Interviewer: The target is the H-type lectin domain-containing protein from Fusobacterium mortiferum.

Target sequence: LGIEIKIGRLENITNAKTGKLIFSSPFIKKNIVVLTSQSLRTEKASNIDNILQVTNVTSTYFTYYSQDVGGVSGTMSFDWIAIGI

Starting nanobody, numbered sequentially along the chain: QVQLQESGGGLVQAGGSLRLSCAASGRTSSLYLMGWFRQAPGKEREFVAAVLLSGGSPYYADSVKGRFTISRDNAKNTVFLQMNSLKPEDTAVYYCAGGSSSVLTVGTDQYPYWGKGTQVTVSS

Folding the sequences together gives this model.
Amino acid sequence: LGIEIKIGRLENITNAKTGKLIFSSPFIKKNIVVLTSQSLRTEKASNIDNILQVTNVTSTYFTYYSQDVGGVSGTMSFDWIAIGI
Amino acid sequence: QVQLQESGGGLVQAGGSLRLSCAASGRTSSLYLMGWFRQAPGKEREFVAAVLLSGGSPYYADSVKGRFTISRDNAKNTVFLQMNSLKPEDTAVYYCAGGSSSVLTVGTDQYPYWGKGTQVTVSS
């Protein structure tokens, strides 16, 4: 069974705004799942005060939204994987 | 610091063409993403087109697909926007923008570097 996998990372995104990430090439498969993992890639612990949602997925892009719910602003960054089935 | 300077704007009749240039200077070694945005009076700045300097296909806003082409001259640290079949609604200040993202994105938050803008006016 063939699957399509695309991966990447986005750093320092703006809270409380919808962002859009463009895949390096369109998916041929129609069922696309995007998974994210928030990570600052540092050993230093910091507040876990952002919630990230993938809000829409198409064959060419996905959109995302980050909400700062903790108070002290910081940077929000995430790794992502998109899987077409 | 990265400095971006646009050129090539002006007045053109509907149906005409213009070619914008954006020269990057300064500390360009971390510049991986370049694109064009535009802002008409009373409107928010909107994405037009972008490329990754590492390669890959450009991405265009739906409103300009098929009419505009973004390209790059790596040797000159210059990005171009060829604008064909211009319409009055293309009238705006056009801004060159740059960032260090390795992924193509349309949000202004991913473009920390901006030019001063060049006016494009399309008359009917």

Every structure and every shift in binding described here is a prediction rather than a measurement.

The first candidate changes the binder's CDR2 loop with Y59->V. What happens?

Designer: It is less likely to bind, by the model. Y59 rests against target I22, and with valine the binder cannot be placed reliably. The shorter side chain probably covers too little of that surface. The starting design remains the reference.

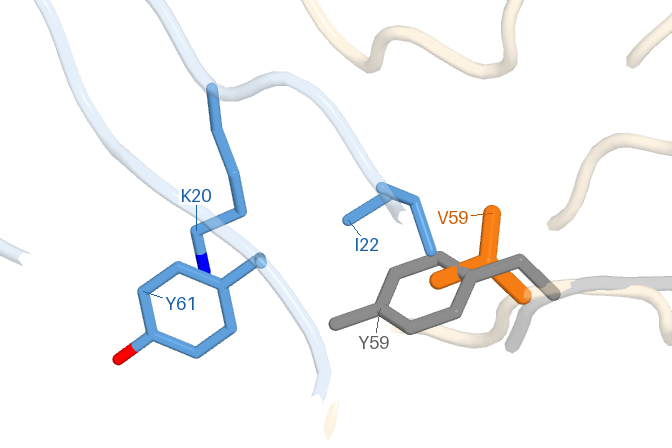
Y59->V near target K20, I22 and Y61, with the old side chain gray, the new one orange and target residues blue. In every panel, a dashed line is a polar contact in that particular model; only those that persist from model to model count as bonds in the text.

Interviewer: What about Y59->N together with D109->K in CDR3?

Designer: The pair is predicted to destabilize the complex. Y59 touches target I22, while D109 contacts and hydrogen-bonds to target T14, including its backbone. The candidate has no dependable binding geometry, and neither change can be blamed alone.

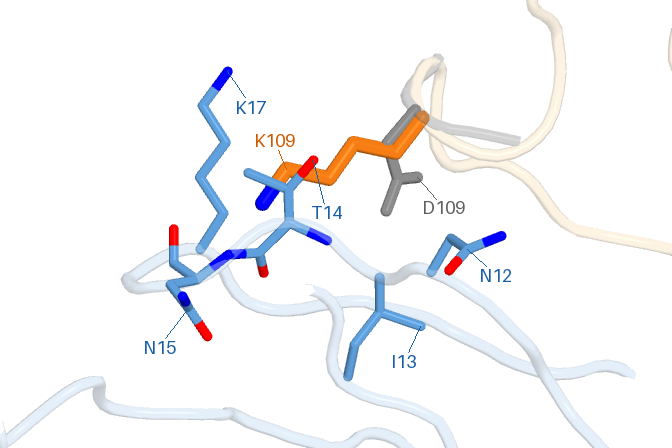
D109->K, laid onto the reference pose, near target N12, I13, T14 and K17.

Interviewer: And L104->T, also in CDR3?

Designer: That is predicted to be neutral, so the reference stays. Threonine keeps the contact and backbone-to-backbone hydrogen bond with target I22, a bond that uses no side-chain atoms. Binder V106 and Q110 lose touch with target I22 and L10, respectively, at no evident cost.

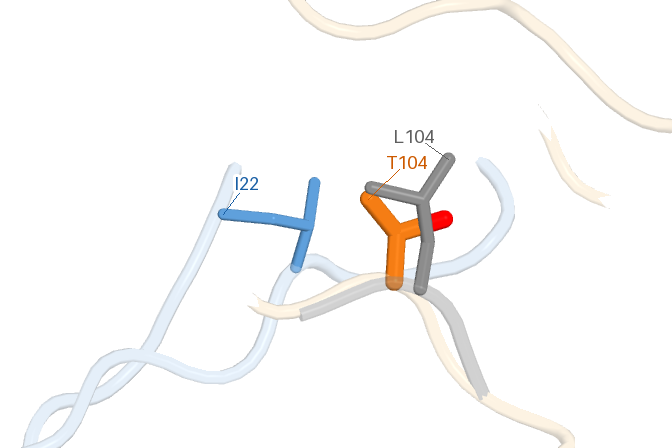
L104->T beside target I22.

Interviewer: How does D109->L fare?

Designer: It is expected to be a weaker binder and is dropped. Leucine's side chain cannot make aspartate's hydrogen bonds to target T14, which may be why no convincing complex emerges.

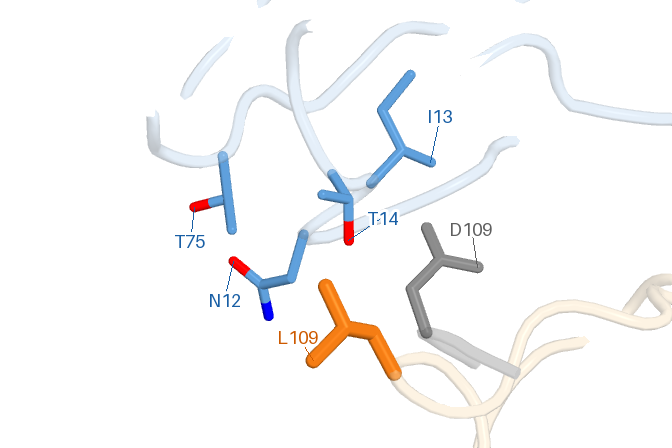
D109->L near target N12, I13, T14 and T75.

Interviewer: What does T105->V do in CDR3?

Designer: The modelled interface improves. Threonine hydrogen-bonds to the backbone of target K20, whereas valine nestles against target L10 and L21. Replacing a hydroxyl with a methyl seems to suit these hydrophobic neighbors. V105 enters the reference.

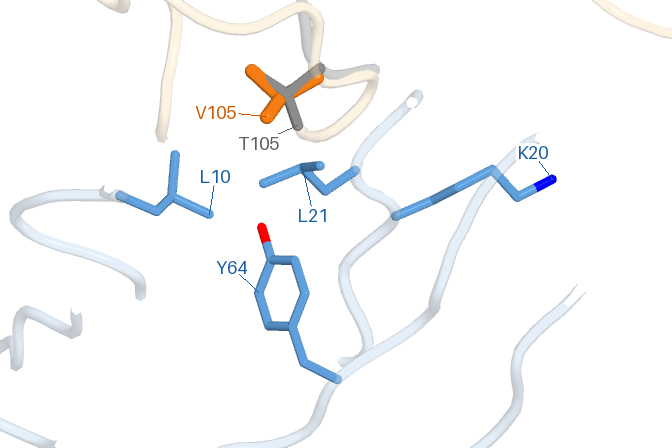
T105->V among target L10, K20, L21 and Y64.

Interviewer: With V105 in place, what about L104->I?

Designer: Predicted binding is essentially unchanged, and leucine stays. Both isomers lie against target I22 and make the same backbone hydrogen bond to it.

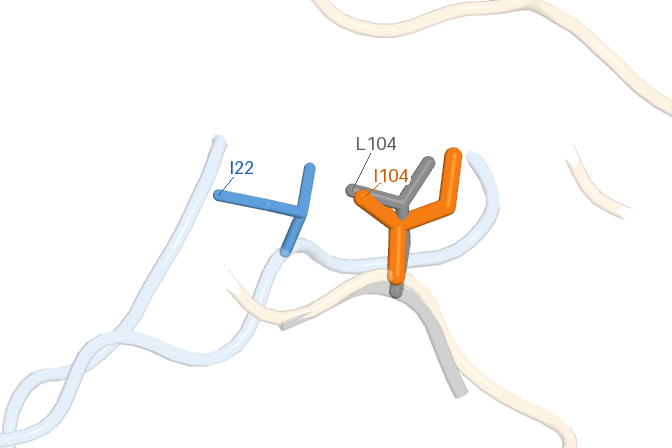
L104->I beside target I22.

Interviewer: And D109->L on this reference?

Designer: It is predicted to be strongly deleterious. Aspartate's hydrogen bonds to target T14 are again forfeited, and the binder's placement becomes uncertain. V105 apparently cannot compensate for that polar anchor, so D109 stays.

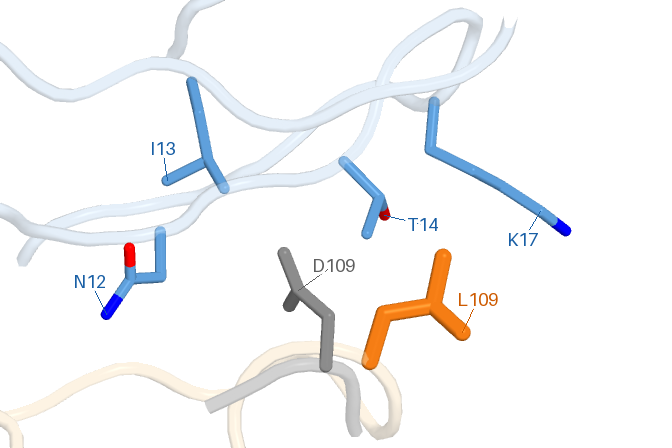
D109->L near target N12, I13, T14 and K17.

Interviewer: What happens with L104->E?

Designer: The model makes it far less likely to bind, and it is discarded. Where leucine sits against target I22, glutamate yields no trustworthy arrangement. Since threonine is tolerated in the starting design, the likely problem is charge or length beside a hydrophobic residue, more than polarity itself.

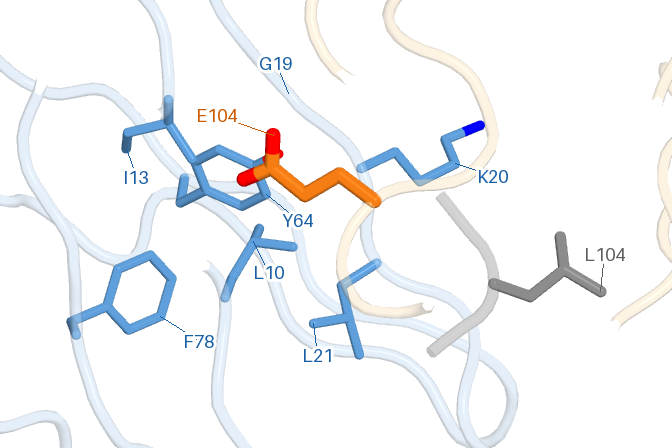
L104->E, laid onto the reference pose, with target residues including L10, K20, L21 and Y64.

Interviewer: How about V106->T and G107->N together, in CDR3?

Designer: They are predicted to stabilize the complex, and both join the reference. T106 keeps valine's contact and backbone hydrogen bond with target K20. Glycine has no steady partner, but N107 hydrogen-bonds to the backbone of target T18. Elsewhere, binder Y59 gains a hydrogen bond to target K20, and binder D109 meets target I13. The new amide may contribute, but neither change is tested alone.

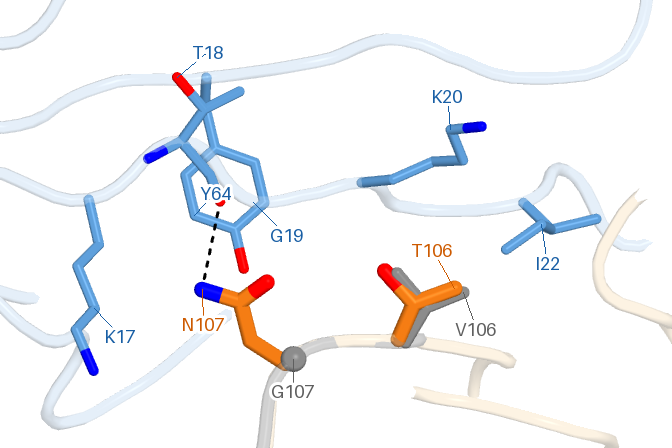
V106->T and G107->N near target K17, T18, G19 and K20.

Interviewer: What does N107->Q do?

Designer: The modelled interface deteriorates sharply, so asparagine stays. With glutamine, the binding mode is unresolved. Its extra methylene may push the amide out of position for the bond to target T18.

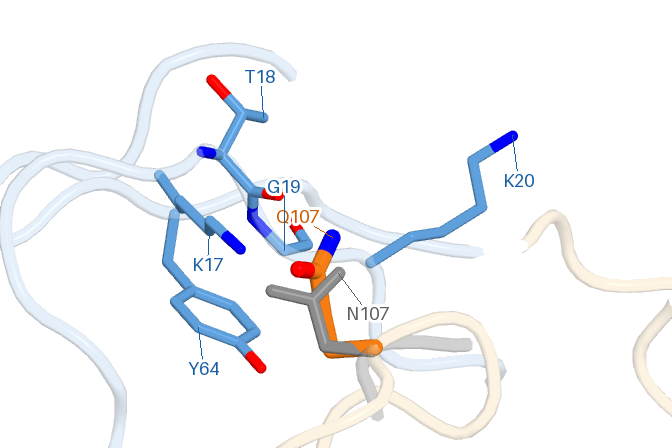
N107->Q, laid onto the reference pose, near target K17, T18, G19 and K20.

Interviewer: And S102->D in CDR3?

Designer: The candidate is about as likely to bind as the reference, by the model, and is not adopted. Neither residue touches the target consistently, so the added charge probably has little to act on.

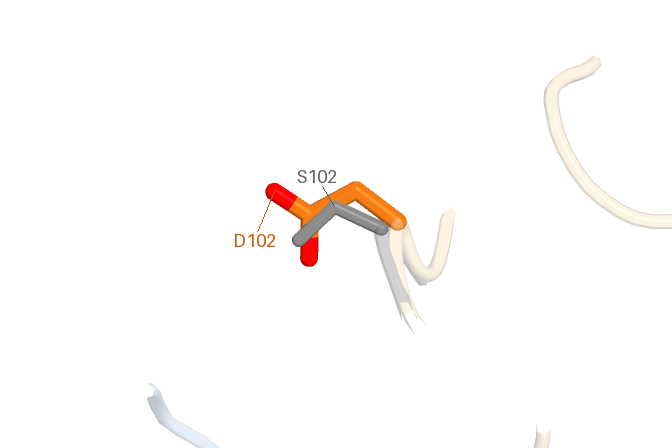
S102->D, with no target residue close enough to draw.

Interviewer: What about the reversal V105->T?

Designer: A much weaker binder is expected. Threonine regains its bond to the backbone of target K20 but gives up target L10 and L21. The bond from binder Y59 to target K20 and the contact of binder D109 with target I13 also disappear. New contacts from binder N107 and Q110 apparently do not compensate, which argues for a hydrophobic side chain here. V105 stays.

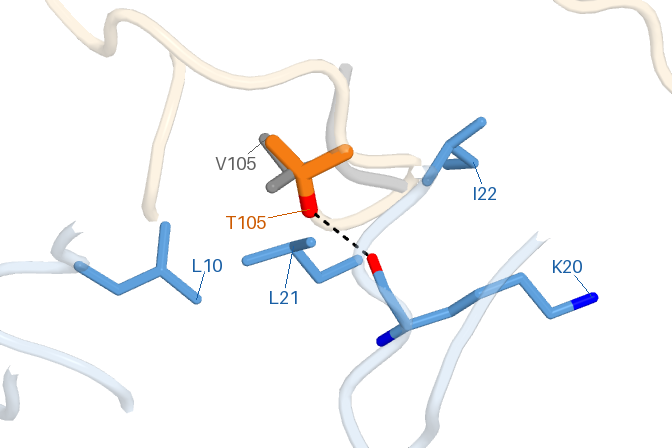
V105->T among target L10, K20, L21 and I22.

Interviewer: How does Y59->I fare?

Designer: It is predicted to destabilize the complex greatly, and tyrosine is retained. Isoleucine still reaches target I22 but loses both the contact and the hydrogen bond with target K20. As with valine, hydrophobicity seems insufficient without tyrosine's reach and hydroxyl.

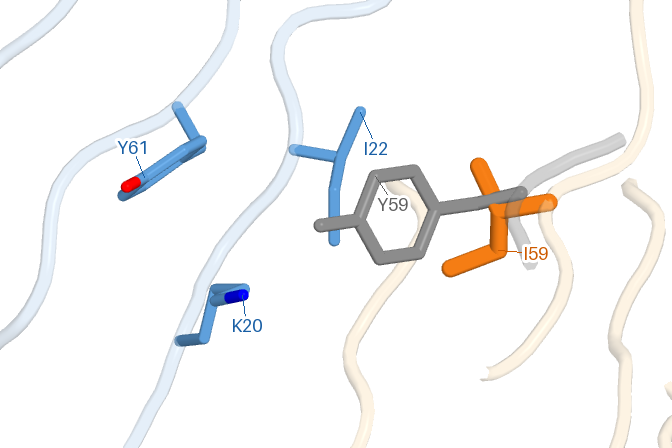
Y59->I near target K20, I22 and Y61.

Interviewer: And L104->I on the present reference?

Designer: This time it is predicted to be beneficial, and I104 is carried forward. The contact and backbone bond with target I22 are unchanged, so the contacts do not explain the gain. Its earlier neutrality suggests that the effect depends on the surrounding loop.

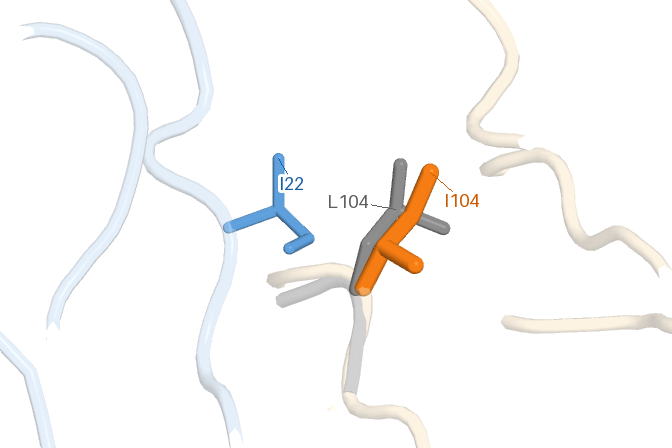
L104->I beside target I22.

Interviewer: What about I104->L combined with N107->R?

Designer: Binding becomes far less likely, by the model, and the reference stands. I104 and N107 bond to the backbones of target I22 and T18, while this candidate has no reliable fit. Leucine is accommodated in earlier references, so bulky arginine is the likelier cause, though it is not isolated.

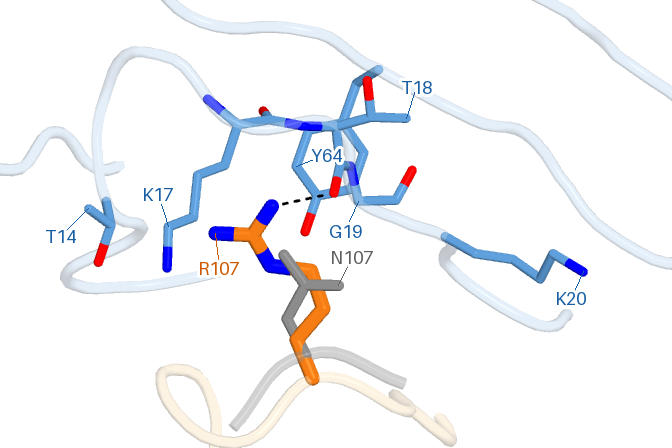
N107->R near target T14, K17, T18 and K20.

Interviewer: What does S101->L do in CDR3?

Designer: It is expected to give a stronger binder and becomes the reference. Serine has no lasting contact, whereas leucine reaches target L10, plausibly a good hydrophobic match. Binder V105 loses its own contact with that residue. Meanwhile, the binder's framework E44 gains a salt bridge with target K17, and its L52 meets target S24, so the benefit may be distributed.

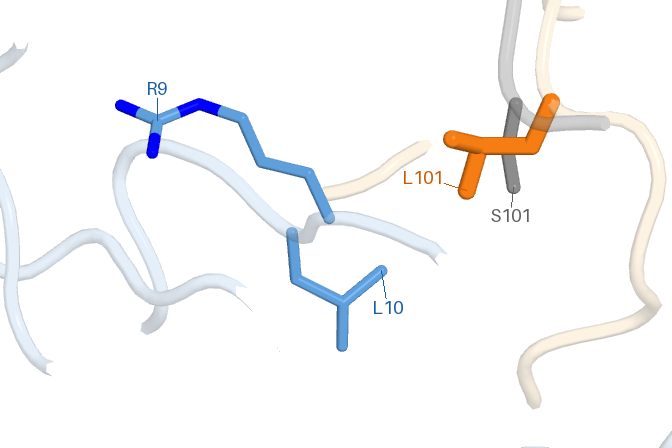
S101->L beside target R9 and L10.

Interviewer: And G55->S in CDR2?

Designer: The modelled interface is about as good as before, so glycine stays. Neither residue engages the target steadily, which probably explains the indifference.

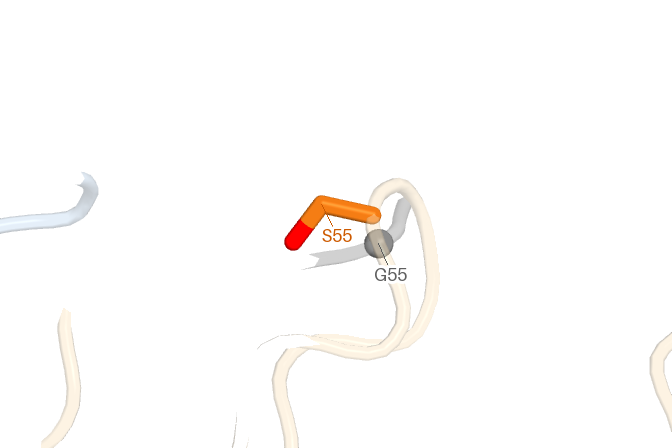
G55->S, with no target residue close enough to draw.

Interviewer: Which design is best overall?

Designer: The one carrying S101->L, L104->I, T105->V, V106->T and G107->N. It is expected to be a much stronger binder than the start, and its interface is confidently predicted.

Its sequence: QVQLQESGGGLVQAGGSLRLSCAASGRTSSLYLMGWFRQAPGKEREFVAAVLLSGGSPYYADSVKGRFTISRDNAKNTVFLQMNSLKPEDTAVYYCAGGSLSVIVTNTDQYPYWGKGTQVTVSS

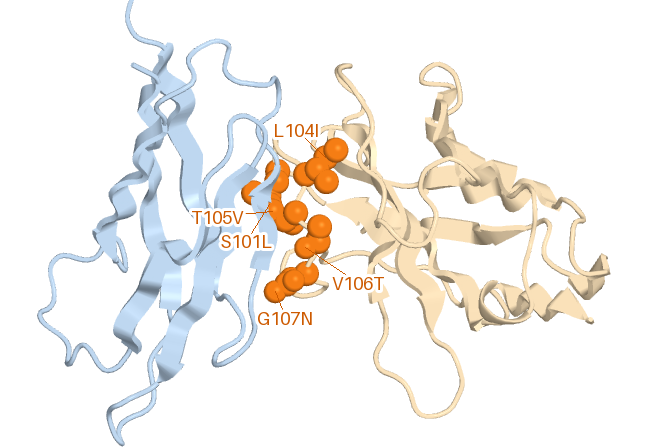
The final complex, with the target pale blue, the binder pale orange and side chains that differ from the start as orange spheres.

Interviewer: What does this target want from a binder?

Designer: The predictions favor a CDR3 that pairs with the target's strand, using backbone bonds from binder positions 104 and 106 to target I22 and K20. Around these, they favor hydrophobic binder side chains: L101 against target L10, V103 and V105 against target L21, and I104 against target I22.

They also favor precisely sized polar groups on the binder: tyrosine at 59 spanning target K20 and I22, asparagine at 107 for the backbone of target T18, and aspartate at 109 for target T14. Binder Q110 and E44 add links to target E11 and K17, though neither is varied.

On the binder, the predictions argue against smaller residues at 59, glutamate at 104, threonine at 105, longer side chains than asparagine at 107, and leucine at 109. The changes at 102 and 55, which lack steady target contacts, offer no predicted gain.